Student: What surface of the target does this minibinder cover?

Tutor: The target is a DUF7718 domain-containing protein from Halorubrum. The binder covers a patch of strands bearing hydrophobic side chains, along with neighboring loops and part of a helix, with several acidic residues among them. All the structures and outcomes we discuss are computed, and none rests on a measurement.

Student: The target sequence is: MTNSSTPEHRHAHPDADYSVPVKYGRSRVNVEIGITDGSVDWFLVQLEENIGEQYGERDWRQVARFDHHPDSAWGHDVESERLHLDLYRGGKKVDVQRGFPAVTAENAPAYCERFLTERADDLLERYGPQNG

The starting binder, 74 residues long, is: SMTAEQVRDKNPTAFLLAGAVQRMLKANGPKDEVERKLLKQVSLMLKEPLEFESKPAYLAAVKDIAGWFKRQKQ

Computed backbone of the complex, before any changes:
Amino acid sequence: MTNSSTPEHRHAHPDADYSVPVKYGRSRVNVEIGITDGSVDWFLVQLEENIGEQYGERDWRQVARFDHHPDSAWGHDVESERLHLDLYRGGKKVDVQRGFPAVTAENAPAYCERFLTERADDLLERYGPQNG
Amino acid sequence: SMTAEQVRDKNPTAFLLAGAVQRMLKANGPKDEVERKLLKQVSLMLKEPLEFESKPAYLAAVKDIAGWFKRQKQ
Repeated sequence: MTNSSTPEHRHAHPDADYSVPVKYGRSRVNVEIGITDGSVDWFLVQLEENIGEQYGERDWRQVARFDHHPDSAWGHDVESERLHLDLYRGGKKVDVQRGFPAVTAENAPAYCERFLTERADDLLERYGPQNG
Repeated sequence: SMTAEQVRDKNPTAFLLAGAVQRMLKANGPKDEVERKLLKQVSLMLKEPLEFESKPAYLAAVKDIAGWFKRQKQ
């Protein structure tokens, strides 16, 4: 019996993606959305910190991540599981926050972007690559 | 018929993306006529959501927005 391959990386490019700077060049909220037939198929909304040291160097690392990828063995389905916020320190997931309001795939990206932008300073003080 | 708030709440990701496109085009200035028309379209979508109540109007707007993001990667 052949073992199935484990999907460990995203294989589809987002249909829309943009970033919201929190502090220019230092931290941002990254938004990636996959769209099928006009509906949200998957999303990633993630607070990131740039650890690049040289001028113009970009090395964005995870701080806090919401995701919805119901067709992936590694992803979450926010409609059945509710939102979970994965929290990283030193490149490793160290905590998970729960207790978020119920969402749909269609309304979650806006909620997630707002949550991360409003809480970014607090999250960056507690989490991120430099704290681990 | 739906109120403007109800239209926004039905498909809020499309309006989120329209907002993002509007911000980026205003900050950078539209580069050509395609971008000028897109800026007008997303601005109308944000200002007059009821014009986008129908599914065909919504899908057309999402297609134009996604097309713009695709062109930015080229």

The first step is T to A at position 13, in binder helix 1. T13 rests against target I33 and V40 and hydrogen-bonds to the backbone of target E106, partly through its own backbone. What happens?

Tutor: The mutation is computed to be unfavorable, and the binder gets no reliable placement. Alanine lacks threonine's hydroxyl and branch, so it probably gives up both polar and nonpolar contact.

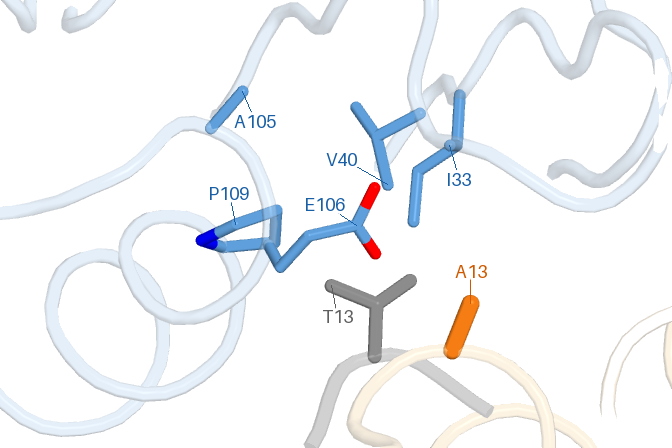
T to A at position 13 is overlaid on the reference pose, with the old side chain gray, the new one orange, and target residues including I33, V40 and E106 blue. Each close-up shows one of several predicted models, with close polar atoms joined by dashes; the discussion ignores those that don't recur across predictions.

Student: What about R to W at position 23? This helix 1 arginine only grazes target Y18, V20 and E113.

Tutor: It is predicted to weaken binding, and no dependable pose emerges. Perhaps the positive charge is useful near target E113, or the bulky indole fits poorly. Such faint contacts cannot settle it.

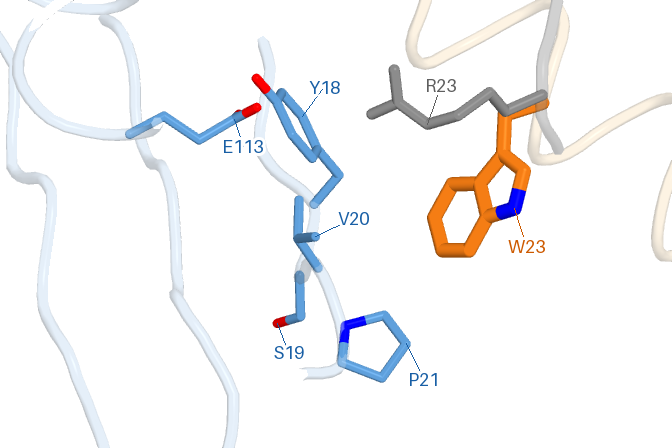
R to W at position 23 is shown near target Y18, V20 and E113.

Student: In binder helix 4, Y58 hydrogen-bonds to the backbone of target G38. How does Y to D at position 58 fare?

Tutor: By the score it is inferior, with the docking left uncertain. A plausible cause is the negative charge it brings near acidic target residues such as E106.

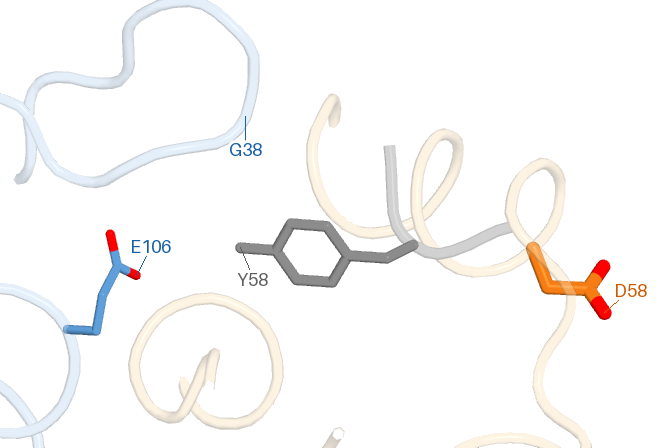
Y to D at position 58 is overlaid on the reference pose beside target G38 and E106.

Student: Next is A to H at position 20, where the helix 1 alanine touches target Y18.

Tutor: That is predicted to stabilize the complex, so the H20 variant replaces the start as our reference, the best design so far. Histidine also lies against target Y18, while binder M24 loses its contact with that tyrosine. An imidazole ring may offer the aromatic side chain more surface than a methyl group does.

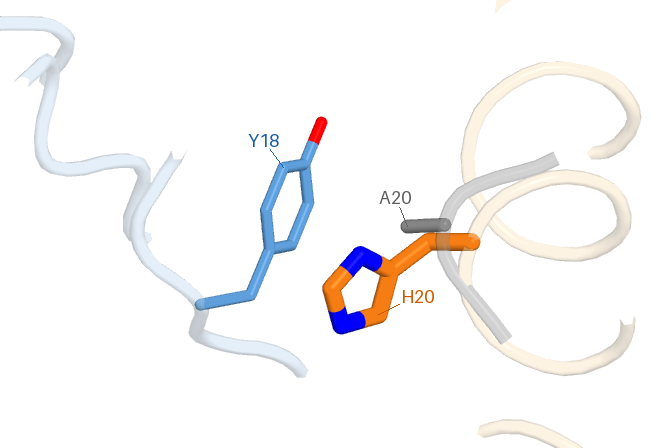
A to H at position 20 is shown with target Y18.

Student: With H20 in place, what does T to A at position 13 do? T13 still meets target I33, V40 and E106.

Tutor: Here it is computed to be strongly unfavorable, and the binder cannot be placed with confidence. The histidine apparently cannot make up for losing the threonine.

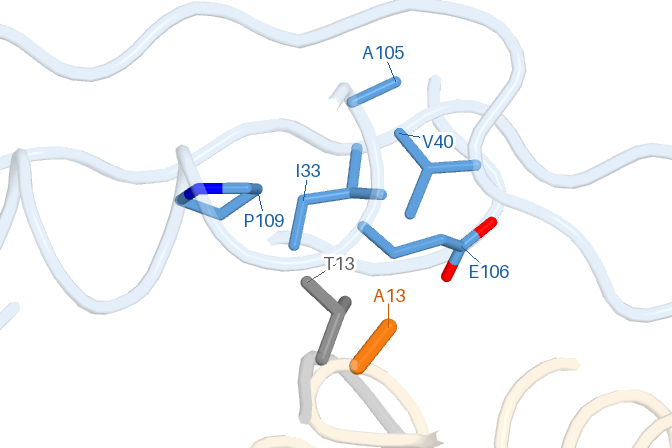
T to A at position 13 is superimposed on the reference pose near target I33, V40 and E106.

Student: And H to M at position 20, replacing the ring that leans on target Y18?

Tutor: Binding is predicted to weaken greatly, with no trustworthy pose. Flexible methionine may be a poor substitute for a flat, partly polar ring.

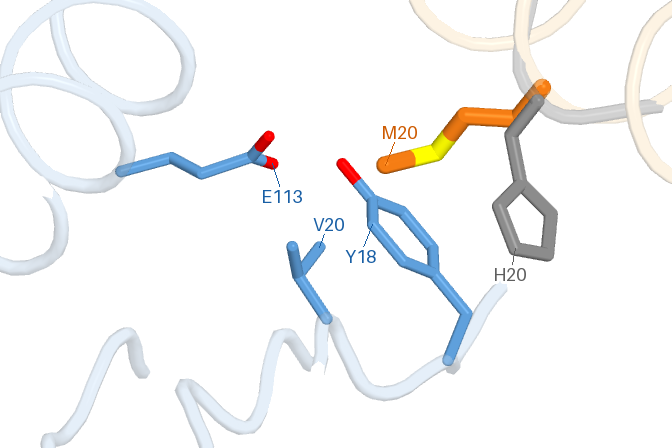
H to M at position 20 is overlaid on the reference pose with target Y18, V20 and E113.

Student: Now take T to V at position 13. The threonine touches target I33 and V40 and bonds to the E106 backbone.

Tutor: Valine is inferior by the score. It keeps the contacts with target I33 and V40, but the hydrogen bonds to E106 disappear, even the one between backbones, and binder L17 loses touch with target I33. Valine has nearly threonine's shape, which suggests that the hydroxyl helps seat the helix against the target loop.

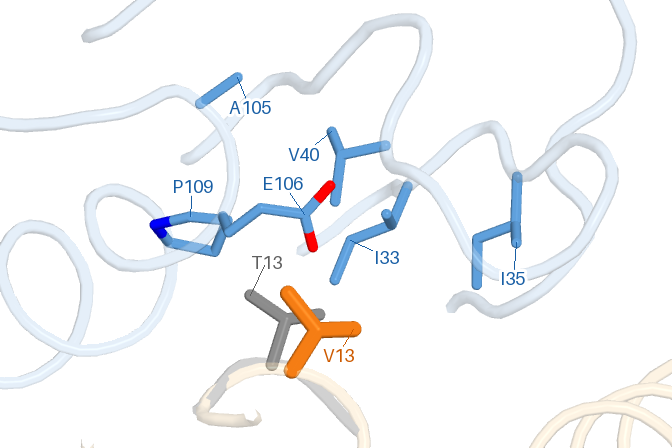
T to V at position 13 is shown among target I33, V40 and E106.

Student: Binder F69, in helix 4, lies across target A16, D17 and Y18. What comes of F to L at position 69?

Tutor: It is predicted to destabilize the complex severely, leaving the binding geometry unresolved. Leucine is hydrophobic too, but probably cannot cover this stretch of strand as the broad phenyl ring does.

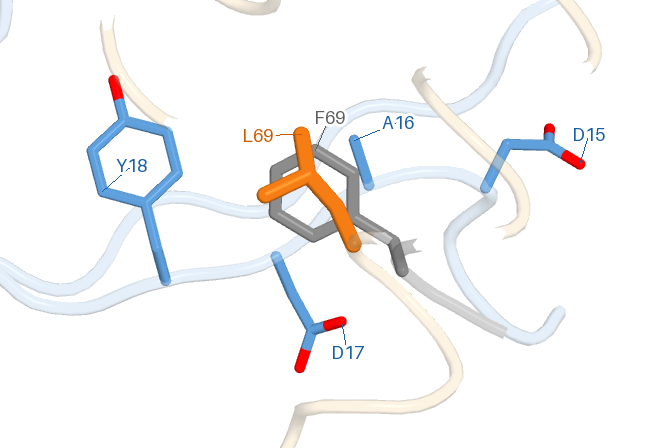
F to L at position 69 is laid over the reference pose beside target A16, D17 and Y18.

Student: How about A to L at position 66? That helix 4 alanine hardly reaches target D15.

Tutor: This mutation is computed to be favorable, and L66 joins H20 in the reference. Leucine sits against target D15 and I35, likely filling space that alanine leaves open. The gain comes even though binder L17 loses its contact with target I33, and binder V62 its contact with target I35.

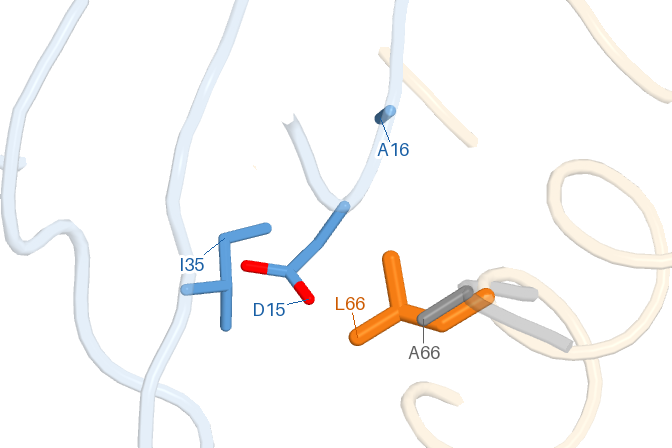
A to L at position 66 is shown with target D15, A16 and I35.

Student: Binder L17, in helix 1, still touches target A16 and Y18. What does L to A at position 17 give?

Tutor: A design far inferior by the score, without a convincing pose. Shortening the leucine probably leaves a hollow in the hydrophobic part of the interface.

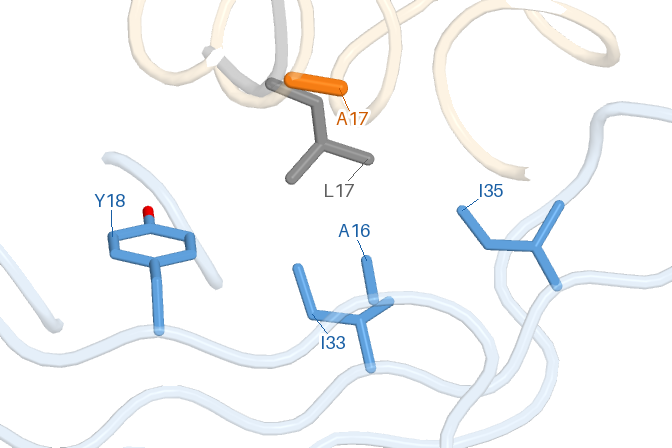
L to A at position 17 is overlaid on the reference pose near target A16, Y18, I33 and I35.

Student: Then Y to Q at position 58. The tyrosine now both rests on target G38 and bonds to its backbone.

Tutor: Predicted binding is essentially unchanged, and the reference keeps Y58. Glutamine makes no lasting contact with the target, and binder T13 loses its contact with target I33. The tyrosine's contacts thus seem dispensable, so the earlier aspartate result more likely reflects aspartate itself, perhaps its charge.

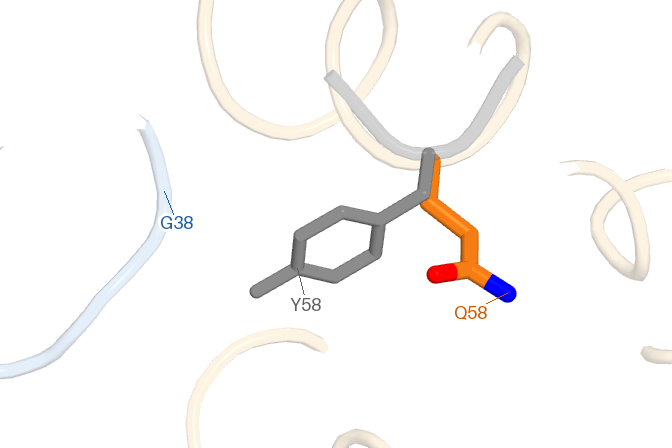
Y to Q at position 58 is shown beside target G38.

Student: Binder K73, in helix 4, forms a salt bridge with target D17 and a hydrogen bond to the backbone of target P14. What about K to V at position 73?

Tutor: It is computed to be highly unfavorable, and no clear bound arrangement results. Valine can form neither interaction, which is the likely reason.

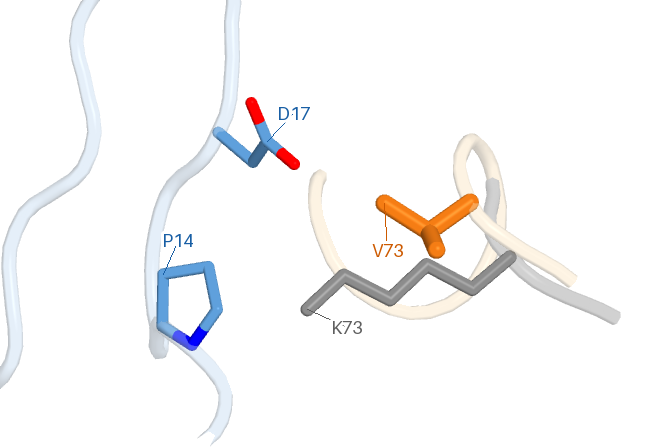
K to V at position 73 is shown with target P14 and D17.

Student: And K to I at position 73, replacing the same lysine next to target P14 and D17?

Tutor: That too is predicted to weaken binding sharply, again with an uncertain pose. Extra hydrocarbon offers no rescue, suggesting that the site needs lysine's charge and reach. Both replacements are also beta-branched, which may suit the helix less well.

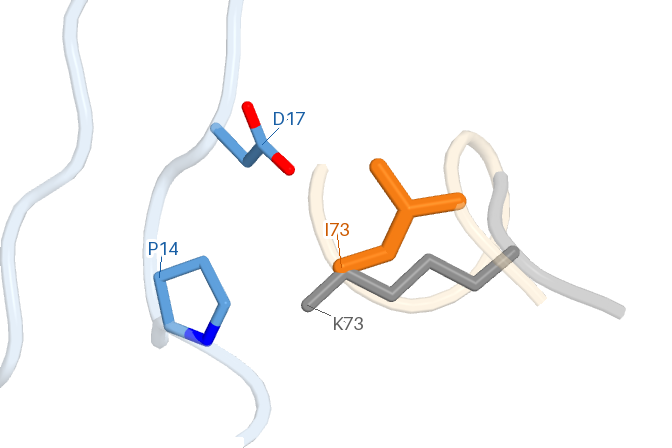
K to I at position 73 appears beside target P14 and D17.

Student: What happens with L to H at position 66, where leucine contacts target D15 and I35?

Tutor: The complex is predicted to be greatly destabilized, and the binder has no reliable position. A rigid, polar ring probably matches target I35 less well than an aliphatic side chain.

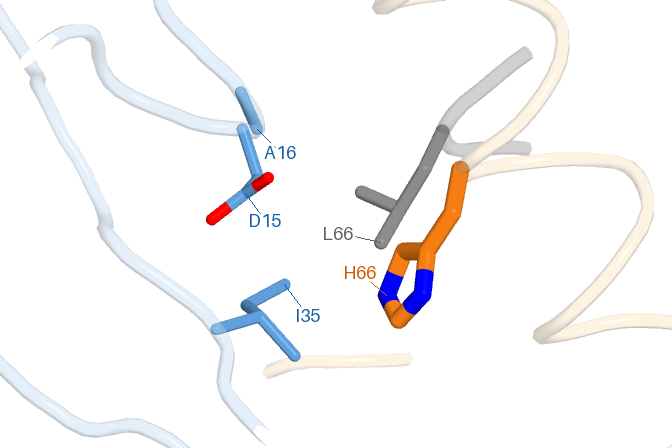
L to H at position 66 is shown near target D15, A16 and I35.

Student: And the opposite exchange, H to L at position 20, against target Y18?

Tutor: By the score it is much inferior, with no dependable pose. Histidine outranks alanine, methionine and leucine here, so hydrophobic bulk alone seems insufficient. Its ring shape, its polarity or both may matter.

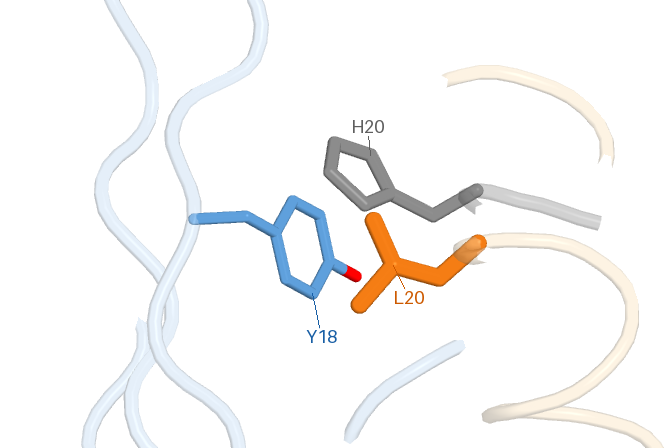
H to L at position 20 appears with target Y18.

Student: Next comes T to K at position 13, changing the threonine that sits by target I33 and V40 and bonds to E106.

Tutor: Lysine is computed to be very unfavorable, and the docking is unresolved. Although target E106 is acidic, threonine engages its backbone, and a long, charged side chain probably fits badly beside the hydrophobic residues.

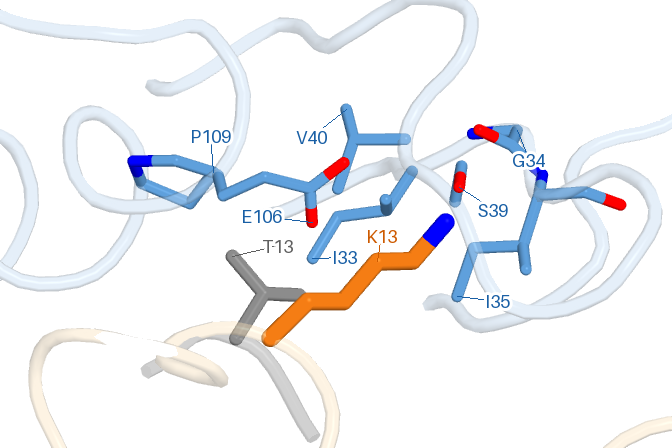
T to K at position 13 is superimposed on the reference pose among target I33, V40 and E106.

Student: Binder P12, in helix 1, touches target E106 and N107. How does P to A at position 12 turn out?

Tutor: It is predicted to strengthen binding greatly, and A12 enters the reference. Alanine retains only the contact with target N107, so its contacts do not explain the gain. Possibly, removing proline's backbone constraint lets neighboring binder T13 settle more comfortably.

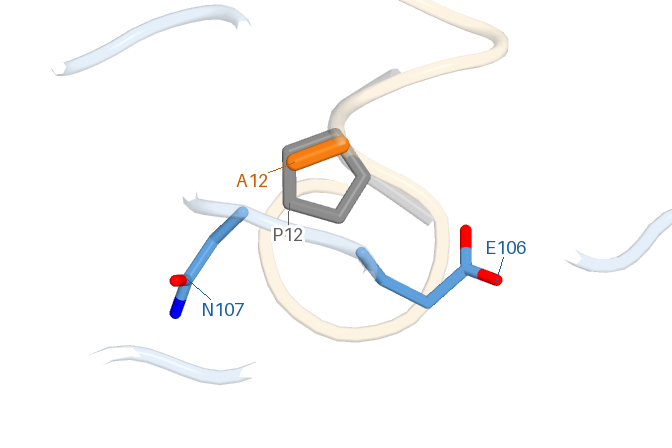
P to A at position 12 is shown with target E106 and N107.

Student: Which design ranks highest overall?

Tutor: The one carrying A12, H20 and L66, which is far superior to the start by the score and has a confidently predicted interface. Its sequence is: SMTAEQVRDKNATAFLLAGHVQRMLKANGPKDEVERKLLKQVSLMLKEPLEFESKPAYLAAVKDILGWFKRQKQ

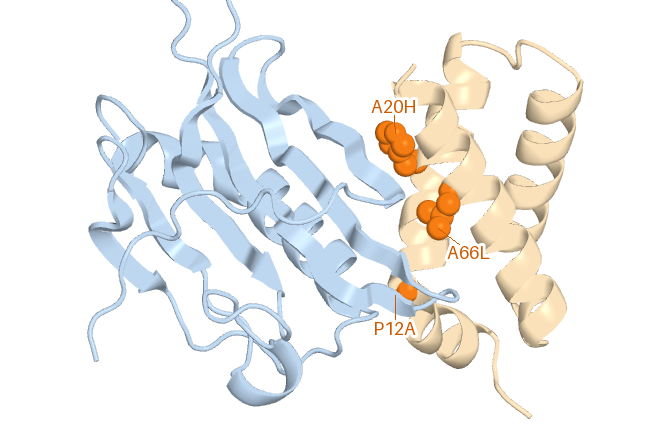
The whole final complex is shown with the target pale blue, the binder pale orange, and the side chains that differ from the start as orange spheres.

Student: So what does this target want from a binder?

Tutor: The predictions favor two helices that combine hydrophobic packing with well-placed polar groups. On helix 1, they favor alanine over proline at 12, and threonine at 13 to touch target I33 and V40 while bonding to the E106 backbone. They also prefer leucine at 17 over target A16 and Y18, and histidine at 20 against target Y18. In the final model, binder D9 bonds to target N107 and binder L16 meets target P109 and A110, though no mutation tests either.

On helix 4, the predictions favor aliphatic leucine at 66 by target D15 and I35, aromatic phenylalanine at 69 across target A16 to Y18, and positively charged lysine at 73 for target D17. Position 58 accepts tyrosine or glutamine.

They disfavor trimming the side chains at 17 or 69, replacing T13 even with similarly shaped valine, and putting aliphatic residues at 20 or 73. Histidine at 66, tryptophan at 23 and aspartate at 58 are also predicted to weaken binding.